# Designing a minibinder for a Brevibacillus H-type lectin domain

The surface this binder covers consists mostly of β-strands, with a few adjoining loop residues. It belongs to an H-type lectin domain-containing protein from an unclassified Brevibacillus, and the sequence shown may be a single domain. All structures and outcomes here are computed, and none is confirmed by experiment.

Target: MEMKTDFISFGSYSGDGPRTASKHIVFGSNVLKATAILTGTDFGFSPKKDQHLGMVNIKVDATTPDNSNIVTVTATLGVRDWSGSWDDKYEGNIYFAVIAELV

Starting binder, 80 residues: MIIRYGGGAPLRVTVSDVTAQEFTLIARDRAGRVRQRSRITRLDDDRLRVDSELELVDARDPRRRETFRYTIEVPLRRRQ

Structure prediction before any mutation:
Amino acid sequence: MEMKTDFISFGSYSGDGPRTASKHIVFGSNVLKATAILTGTDFGFSPKKDQHLGMVNIKVDATTPDNSNIVTVTATLGVRDWSGSWDDKYEGNIYFAVIAELV
Amino acid sequence: MIIRYGGGAPLRVTVSDVTAQEFTLIARDRAGRVRQRSRITRLDDDRLRVDSELELVDARDPRRRETFRYTIEVPLRRRQ
Repeated sequence: MEMKTDFISFGSYSGDGPRTASKHIVFGSNVLKATAILTGTDFGFSPKKDQHLGMVNIKVDATTPDNSNIVTVTATLGVRDWSGSWDDKYEGNIYFAVIAELV
Repeated sequence: MIIRYGGGAPLRVTVSDVTAQEFTLIARDRAGRVRQRSRITRLDDDRLRVDSELELVDARDPRRRETFRYTIEVPLRRRQ
């Protein structure tokens, strides 16, 4: 098995619910199987406000096509305060490790 | 918990304690402090078990910290 670590950065945003972003992780040979493991996060309200967290949605997932050396990591980030609305701006990073079995 | 915008430095992840079917991932911040320790166990060809310990530290008061532990199974998938 091989492992690569990376992160996905989310810029300041306010909008309807959590958002997603993706990143390609390239391996030296074709990927037989893969997964992504969350290894950390930092996030907060923007501009840098001291607000109490009400809800946080954080996910990572990994997909790979047949006959490919690329694993696509999709991250989800959503942050809101106790008001229950998604109208506050937030930003942050999601750190992950991709664990892959290569051909 | 109050979280401030990070300074942009990523967590550093290292591998240790490697055996035939298990290994440990250790995520550290810039100061070298362990923020997450995960033991990864291969259950079979298609499944991993993740045993993780996560430390959350209040940015305003480092003495306020909580440790979260969880165990999950994750699929080792060819595609989605």

Every change is made in the binder. Each design is built from, and compared with, the incumbent, the best design so far. The first incumbent is the starting binder, which has no reliable predicted placement on the target.

1. How would p.Leu11Phe/p.Asp45Ser/p.Arg60Ala alter the interaction with the target? The prediction is that it likely wouldn't. These loop changes add an aromatic ring and remove charges, but the binder's placement stays uncertain, so there are no contacts to interpret. The starting binder remains the incumbent.

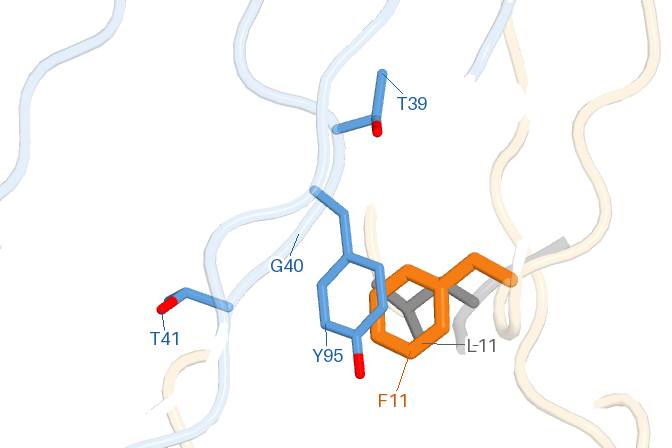
The p.Leu11Phe change with target Thr39, Gly40, Thr41 and Tyr95, showing the old side chain in gray, the new in orange and target residues in blue. In every panel, a dashed line is a polar contact in that particular model; a bond that most other predictions lack is treated as absent in the text.

2. What does p.Ile3Lys/p.Ala9Leu/p.Phe23Tyr do to binding? It leaves predicted binding as is. Strand 1 gains a charge, a loop gains bulk and strand 3 gains a hydroxyl, yet the binder still finds no definite site. None of these is kept.

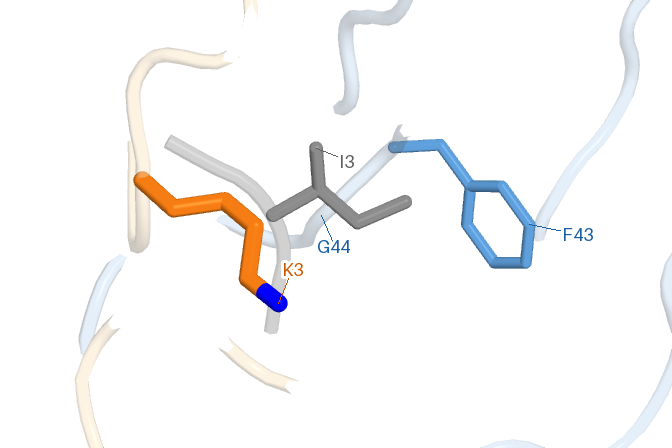
The p.Ile3Lys change with target Phe43 and Gly44, the old binder overlaid on the new pose.

3. Would the p.Gln80Ala variant bind better or worse than the incumbent? Neither; it is predicted to be about the same. Trimming the last residue of the binder's tail leaves the placement unresolved, and Gln80 stays.

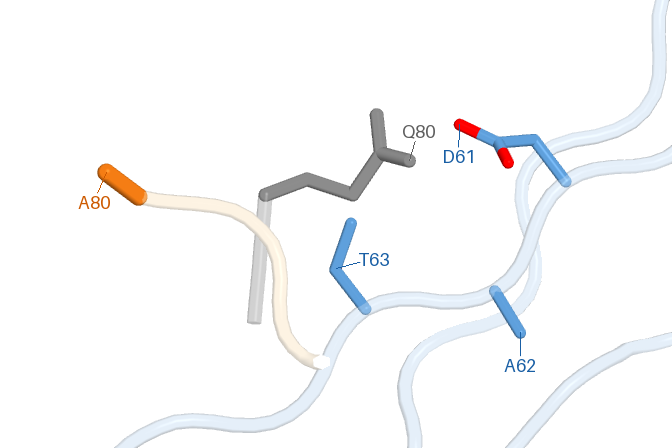
The p.Gln80Ala change with target Asp61, Ala62 and Thr63.

4. How would p.Arg42Asn/p.Leu48Phe/p.Arg77Asp affect the interaction? It is predicted to weaken it. Strand 4 loses a positive charge, strand 5 gains a ring and a tail charge is reversed. Neither design docks reliably, so contacts cannot explain the drop. The set is discarded.

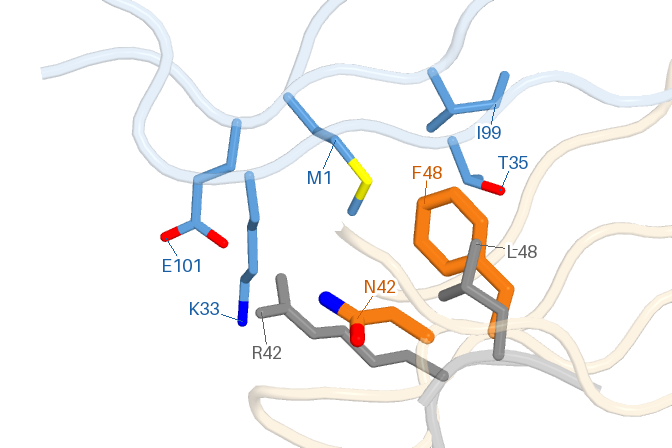
The p.Leu48Phe and p.Arg42Asn changes with target Met1, Lys33, Thr35, Ile99 and Glu101.

5. Briefly, what does p.Leu76Tyr do to binding? It boosts predicted binding, and a definite pose appears. Tyr76, in the binder's tail, rests against target Lys33, Ala34, Thr35, Ile99 and Glu101 and hydrogen-bonds to the Glu101 backbone. Tyrosine offers a broad ring and a hydroxyl that leucine lacks, which plausibly suits this partly greasy, partly polar patch. This design becomes the incumbent.

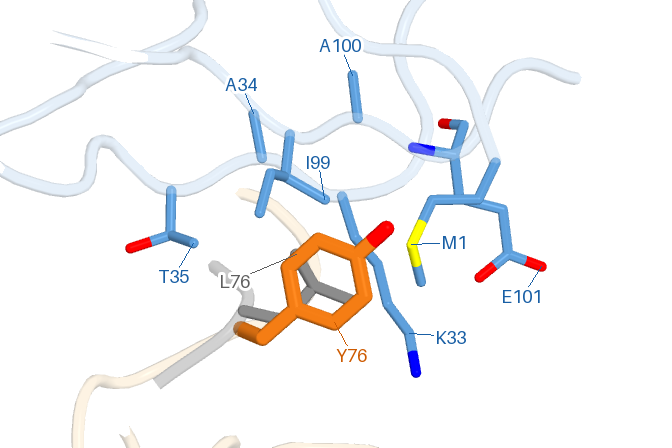
The p.Leu76Tyr change with target Lys33, Ala34, Thr35, Ile99 and Glu101.

6. Would the p.Val13Ala variant bind better or worse than the incumbent? Far worse, by prediction. Val13, on binder strand 2, sits against target Met3, Thr5 and Thr39; with alanine, the pose becomes uncertain again. Valine's branches probably fill space that a lone methyl cannot, and they also favor strand structure. Val13 stays.

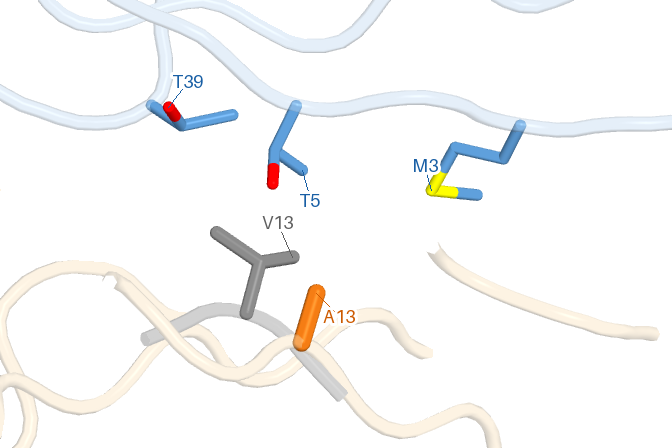
The p.Val13Ala change with target Met3, Thr5 and Thr39.

7. How would p.Gln36Glu alter the interaction? It would weaken it in the prediction. Gln36, on binder strand 4, hydrogen-bonds to the backbone of target Leu38 and Gly40. Glutamate bonds to Thr39 and Gly40 instead, and both versions lean on Thr39. Losing the amide's hydrogen-bond donor and placing a charge against the target's backbone may be the cost. Gln36 is retained.

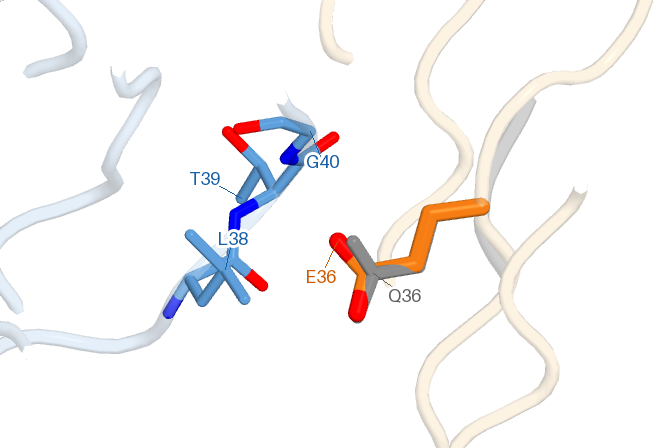
The p.Gln36Glu change with target Leu38, Thr39 and Gly40.

8. In short, what does p.Arg78Ile do to binding? It erodes predicted binding. Arg78, in the binder's tail, lies against target Leu32, whereas isoleucine meets Thr64 in a shifted pose. Arginine's long, flexible chain may reach Leu32 more easily, though the shift clouds that reading. Arg78 stays.

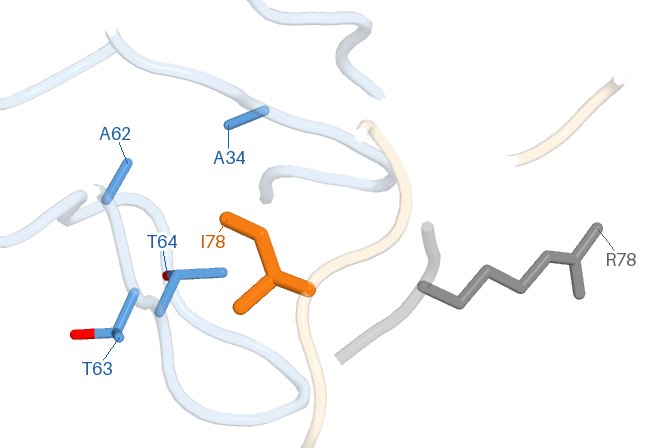
The p.Arg78Ile change with target Ala34, Ala62, Thr63 and Thr64, the old binder overlaid on the new pose.

9. Would the p.Arg4Lys variant bind better or worse than the incumbent? It is expected to bind better. Arg4, on binder strand 1, only grazes target Asp42. Lys4 lies against target Glu2 and forms backbone hydrogen bonds with Met1 and Met3, pairing strand with strand. Since the charge is unchanged, the gain may come from the slimmer side chain accommodating this pairing. Lys4 joins the incumbent.

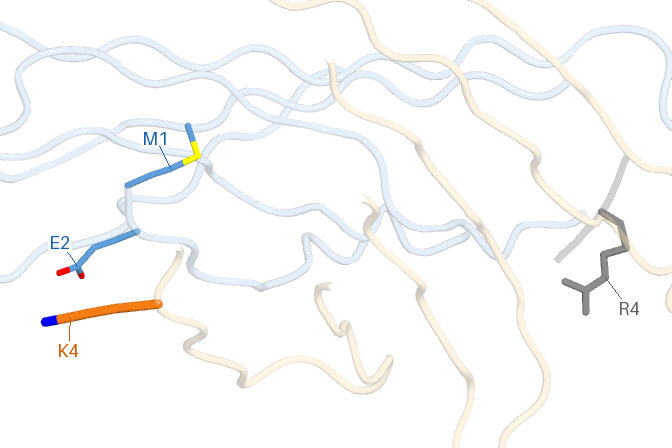
The p.Arg4Lys change with target Met1 and Glu2, the old binder overlaid on the new pose.

10. How would p.Gly7Gln affect the interaction? It is predicted to strengthen it. In the loop after binder strand 1, glycine brushes target Thr5 and glutamine brushes Asn93 and Tyr95, while binder Leu25 loses contact with target Met3. Such light contacts do not explain the gain; a less flexible loop is one possibility. Gln7 is carried forward.

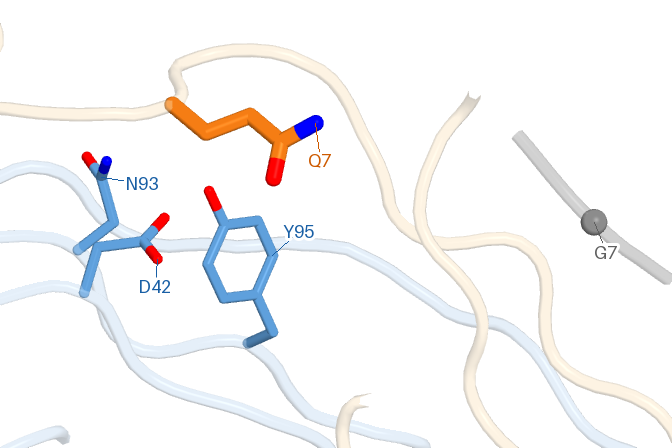
The p.Gly7Gln change with target Asp42, Asn93 and Tyr95, the old binder overlaid on the new pose.

11. What does p.Ile3Val/p.Lys4Asp/p.Pro10Val do to binding? It sharply erodes predicted binding. In the incumbent's current pose, binder Ile3 skims target Gly11, Lys4 rests on Ser9 and Pro10 rests on Phe7. Afterward the pose moves, Val3 and Asp4 have no stable partner, and Val10 just reaches target Tyr95. Binder Leu25 trades target Ile37 for Met3, Arg35 loses its bond to Thr41, and Leu56 leaves Phe43. The charge reversal and the lost proline are both suspects, but neither is tested alone. The set is dropped.

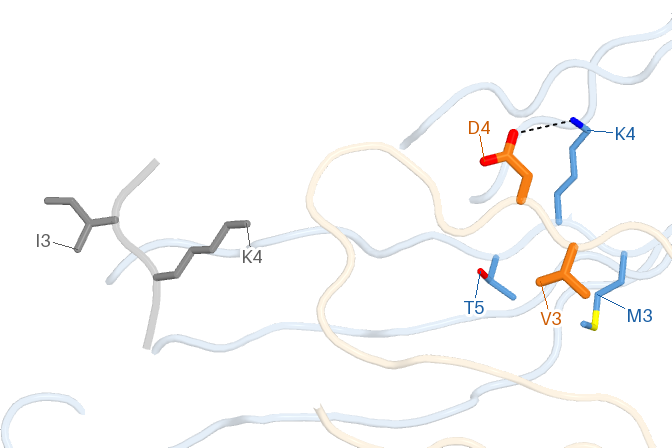
The p.Lys4Asp and p.Ile3Val changes with target Met3, Lys4 and Thr5, the old binder overlaid on the new pose.

12. Would the p.Gly6Glu/p.Ala59Leu/p.Arg77Glu variant bind better or worse than the incumbent? Better, according to the prediction. Binder Gly6 only grazes target Asn93, but Glu6 pairs with the backbone of Met3 and Thr5 and forms a salt bridge with target Lys4. Loop residue Ala59 has no lasting contact, while Leu59 nestles against target Asp42, Phe43 and Glu91 and bonds to the Phe43 backbone. Position 77 skims target Leu32 and Lys33 either way. As the pose shifts, more of the binder's first strand engages the target's, and binder Arg35, Gln36 and Pro75 lose hydrogen bonds. Strand pairing and leucine's extra bulk plausibly outweigh those losses, though credit cannot be divided. All three changes are kept.

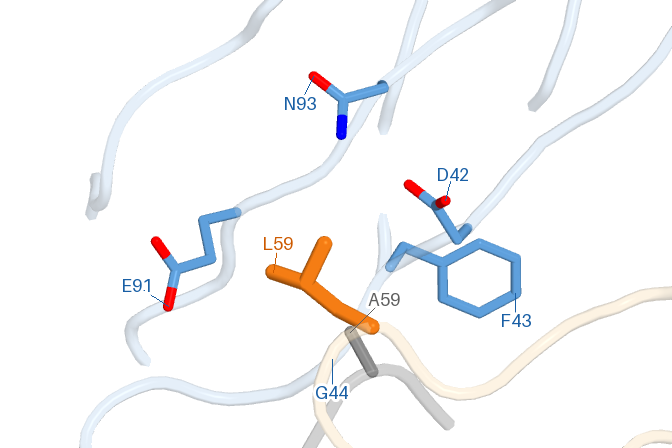
The p.Ala59Leu change with target Asp42, Phe43, Gly44, Glu91 and Asn93.

13. How would p.Arg60His alter the interaction? It likely wouldn't, as modelled. Binder loop residue Arg60 lies along target Lys48 and forms a salt bridge with Glu91; histidine hydrogen-bonds to Glu91 instead. The salt bridge therefore seems replaceable. The incumbent keeps Arg60.

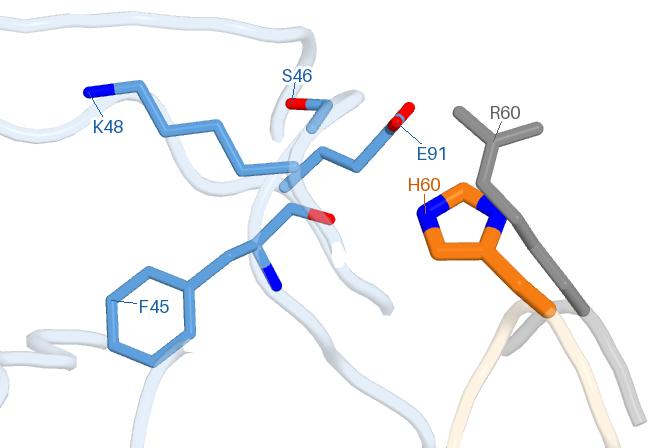
The p.Arg60His change with target Phe45, Ser46, Lys48 and Glu91.

14. Briefly, what does p.Ile40Met do to binding? It greatly erodes predicted binding. Both residues, on binder strand 4, contact target Ile37. Elsewhere binder Val57 leaves target Asp42, while Arg35 and Pro75 regain bonds to Thr41 and Thr35. These contacts hardly account for so large a drop, but branched isoleucine may brace the strand better than flexible methionine. Ile40 stays.

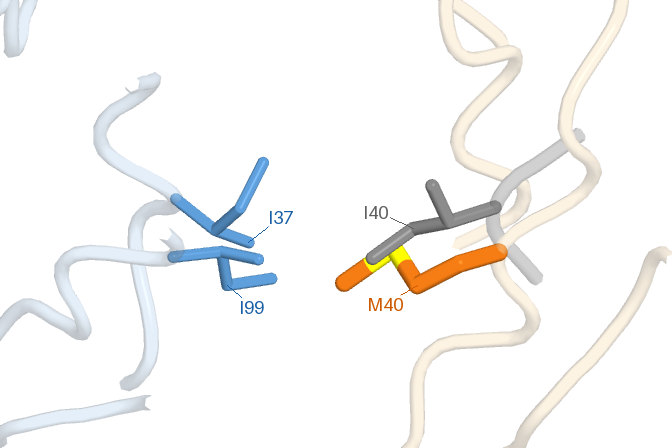
The p.Ile40Met change with target Ile37 and Ile99.

15. Would the p.Phe23Leu variant bind better or worse than the incumbent? It is predicted to be far worse. Phe23, on binder strand 3, presses on target Met1 and Ile99, and with leucine no dependable pose remains. Both side chains are hydrophobic, so the ring's size and flat shape probably matter. Phe23 is retained.

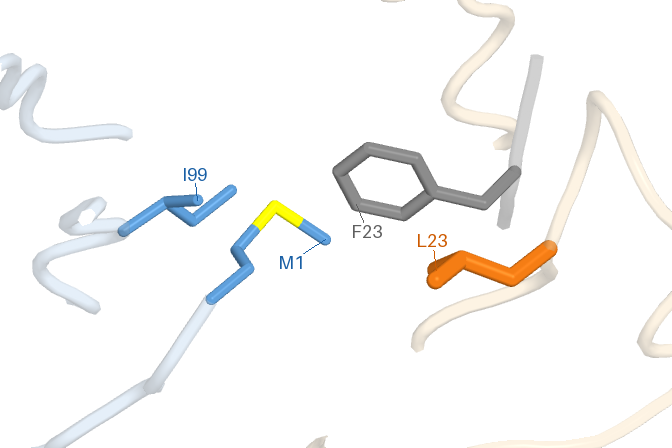
The p.Phe23Leu change with target Met1 and Ile99.

16. How would p.Arg79His affect the interaction? Little or no difference is predicted. Arg79, in the binder's tail, rests on target Leu32 and hydrogen-bonds to the Thr64 backbone; histidine simply rests on Thr64. Both keep a backbone-to-backbone bond with Leu32, which may be why the side chain matters little. The incumbent stands.

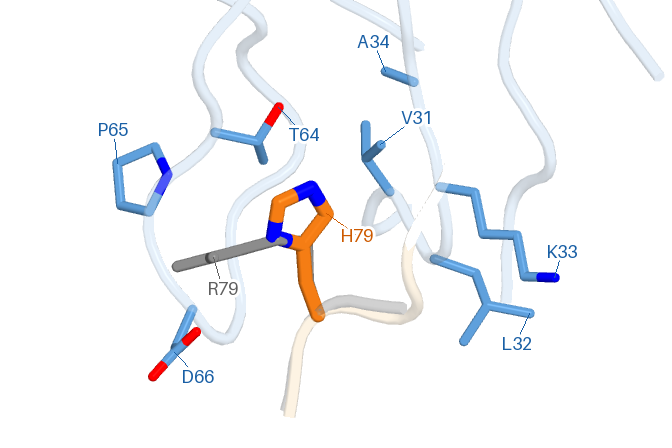
The p.Arg79His change with target Leu32, Lys33, Thr64 and Asp66.

17. In short, what does p.Ile3Val/p.Tyr5Leu/p.Arg35Tyr do to binding? It boosts predicted binding. On binder strand 1, Val3 settles onto target Met3, which Ile3 only brushes, and Leu5 keeps tyrosine's contact with that methionine. On strand 4, Arg35's salt bridge to target Asp42 gives way to Tyr35, which hydrogen-bonds to Asp42 and spreads across Gly40, Thr41 and Tyr95. Binder Phe23 trades target Ile99 for Met3, Leu54 reaches Thr41 and Tyr76 reaches Ala100. Broader packing is a likely reason, though no change is isolated. Val3 also occurs in design 11, so its effect is unclear. This design becomes the incumbent.

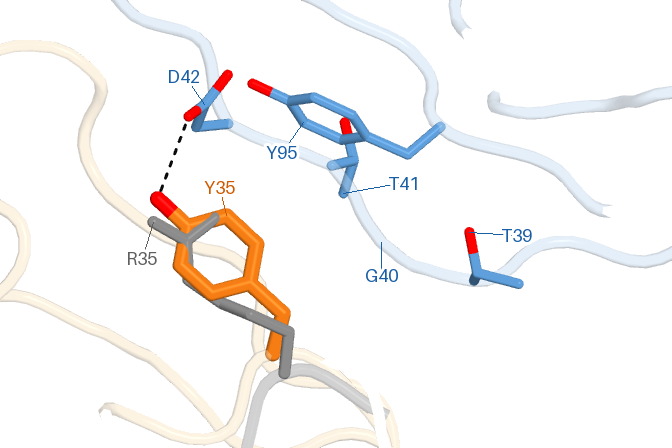
The p.Arg35Tyr change with target Thr39, Gly40, Thr41, Asp42 and Tyr95.

18. Would the p.Arg60His variant of this incumbent bind better or worse? Neither; the prediction is about the same. Histidine keeps Arg60's hydrogen bond to the backbone of target Phe45 but gives up the Lys48 contact and the Glu91 salt bridge. As in design 13, that bridge appears dispensable. Arg60 stays.

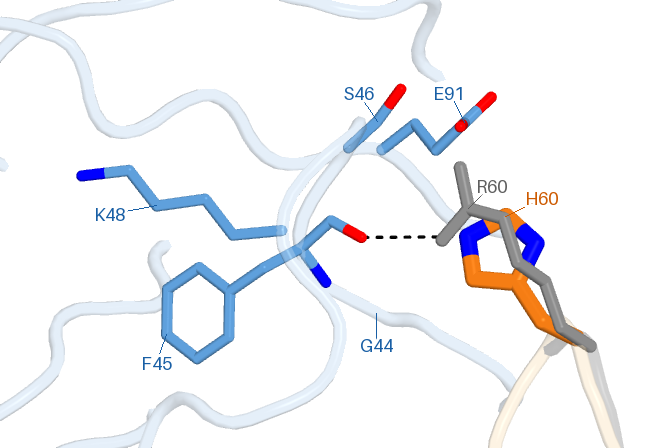
The p.Arg60His change with target Phe45, Lys48 and Glu91.

The best overall is design 17, which has a confidently modelled interface and is predicted to bind far better than the start. It carries p.Ile3Val/p.Arg4Lys/p.Tyr5Leu/p.Gly6Glu/p.Gly7Gln/p.Arg35Tyr/p.Ala59Leu/p.Leu76Tyr/p.Arg77Glu.

Its sequence: MIVKLEQGAPLRVTVSDVTAQEFTLIARDRAGRVYQRSRITRLDDDRLRVDSELELVDLRDPRRRETFRYTIEVPYERRQ

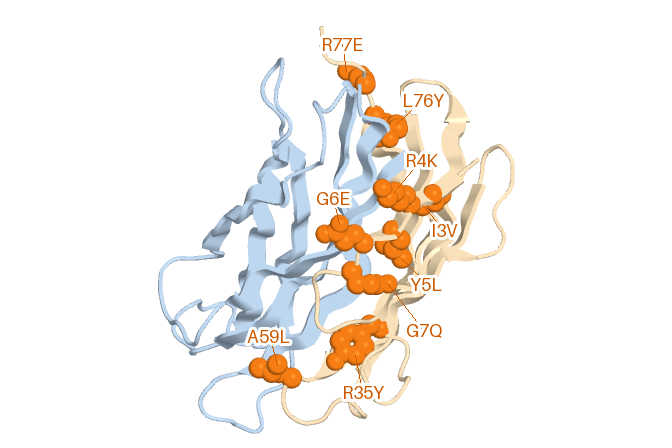
The whole final complex, with the target in pale blue, the binder in pale orange and side chains that differ from the start as orange spheres.

What does this target want from a binder? The predictions favor a strand that pairs with the backbone of target Met1, Met3 and Thr5, with lysine rather than arginine at binder position 4. They favor well-fitted hydrophobic side chains nearby: a ring at binder 23 against target Met1 and Met3, valine at 13 against Thr5, and isoleucine at 40 against Ile37. Tyrosine at 76 suits the patch around target Lys33, Thr35, Ile99 and Glu101, and a neutral amide at 36 suits the backbone near Leu38.

Other features are favored only as parts of combined changes: binder Glu6 opposite target Lys4, Tyr35 across Gly40 to Asp42, and Leu59 against Phe43. Binder positions 60 and 79 tolerate histidine as well as arginine.

The predictions argue against shrinking binder Val13 or Phe23, putting methionine at 40, making 36 acidic or replacing Arg78 with isoleucine. They also disfavor the combination that makes position 4 acidic and removes Pro10. Even a swap between hydrophobic residues can be costly here, so shape appears to count as much as chemical class.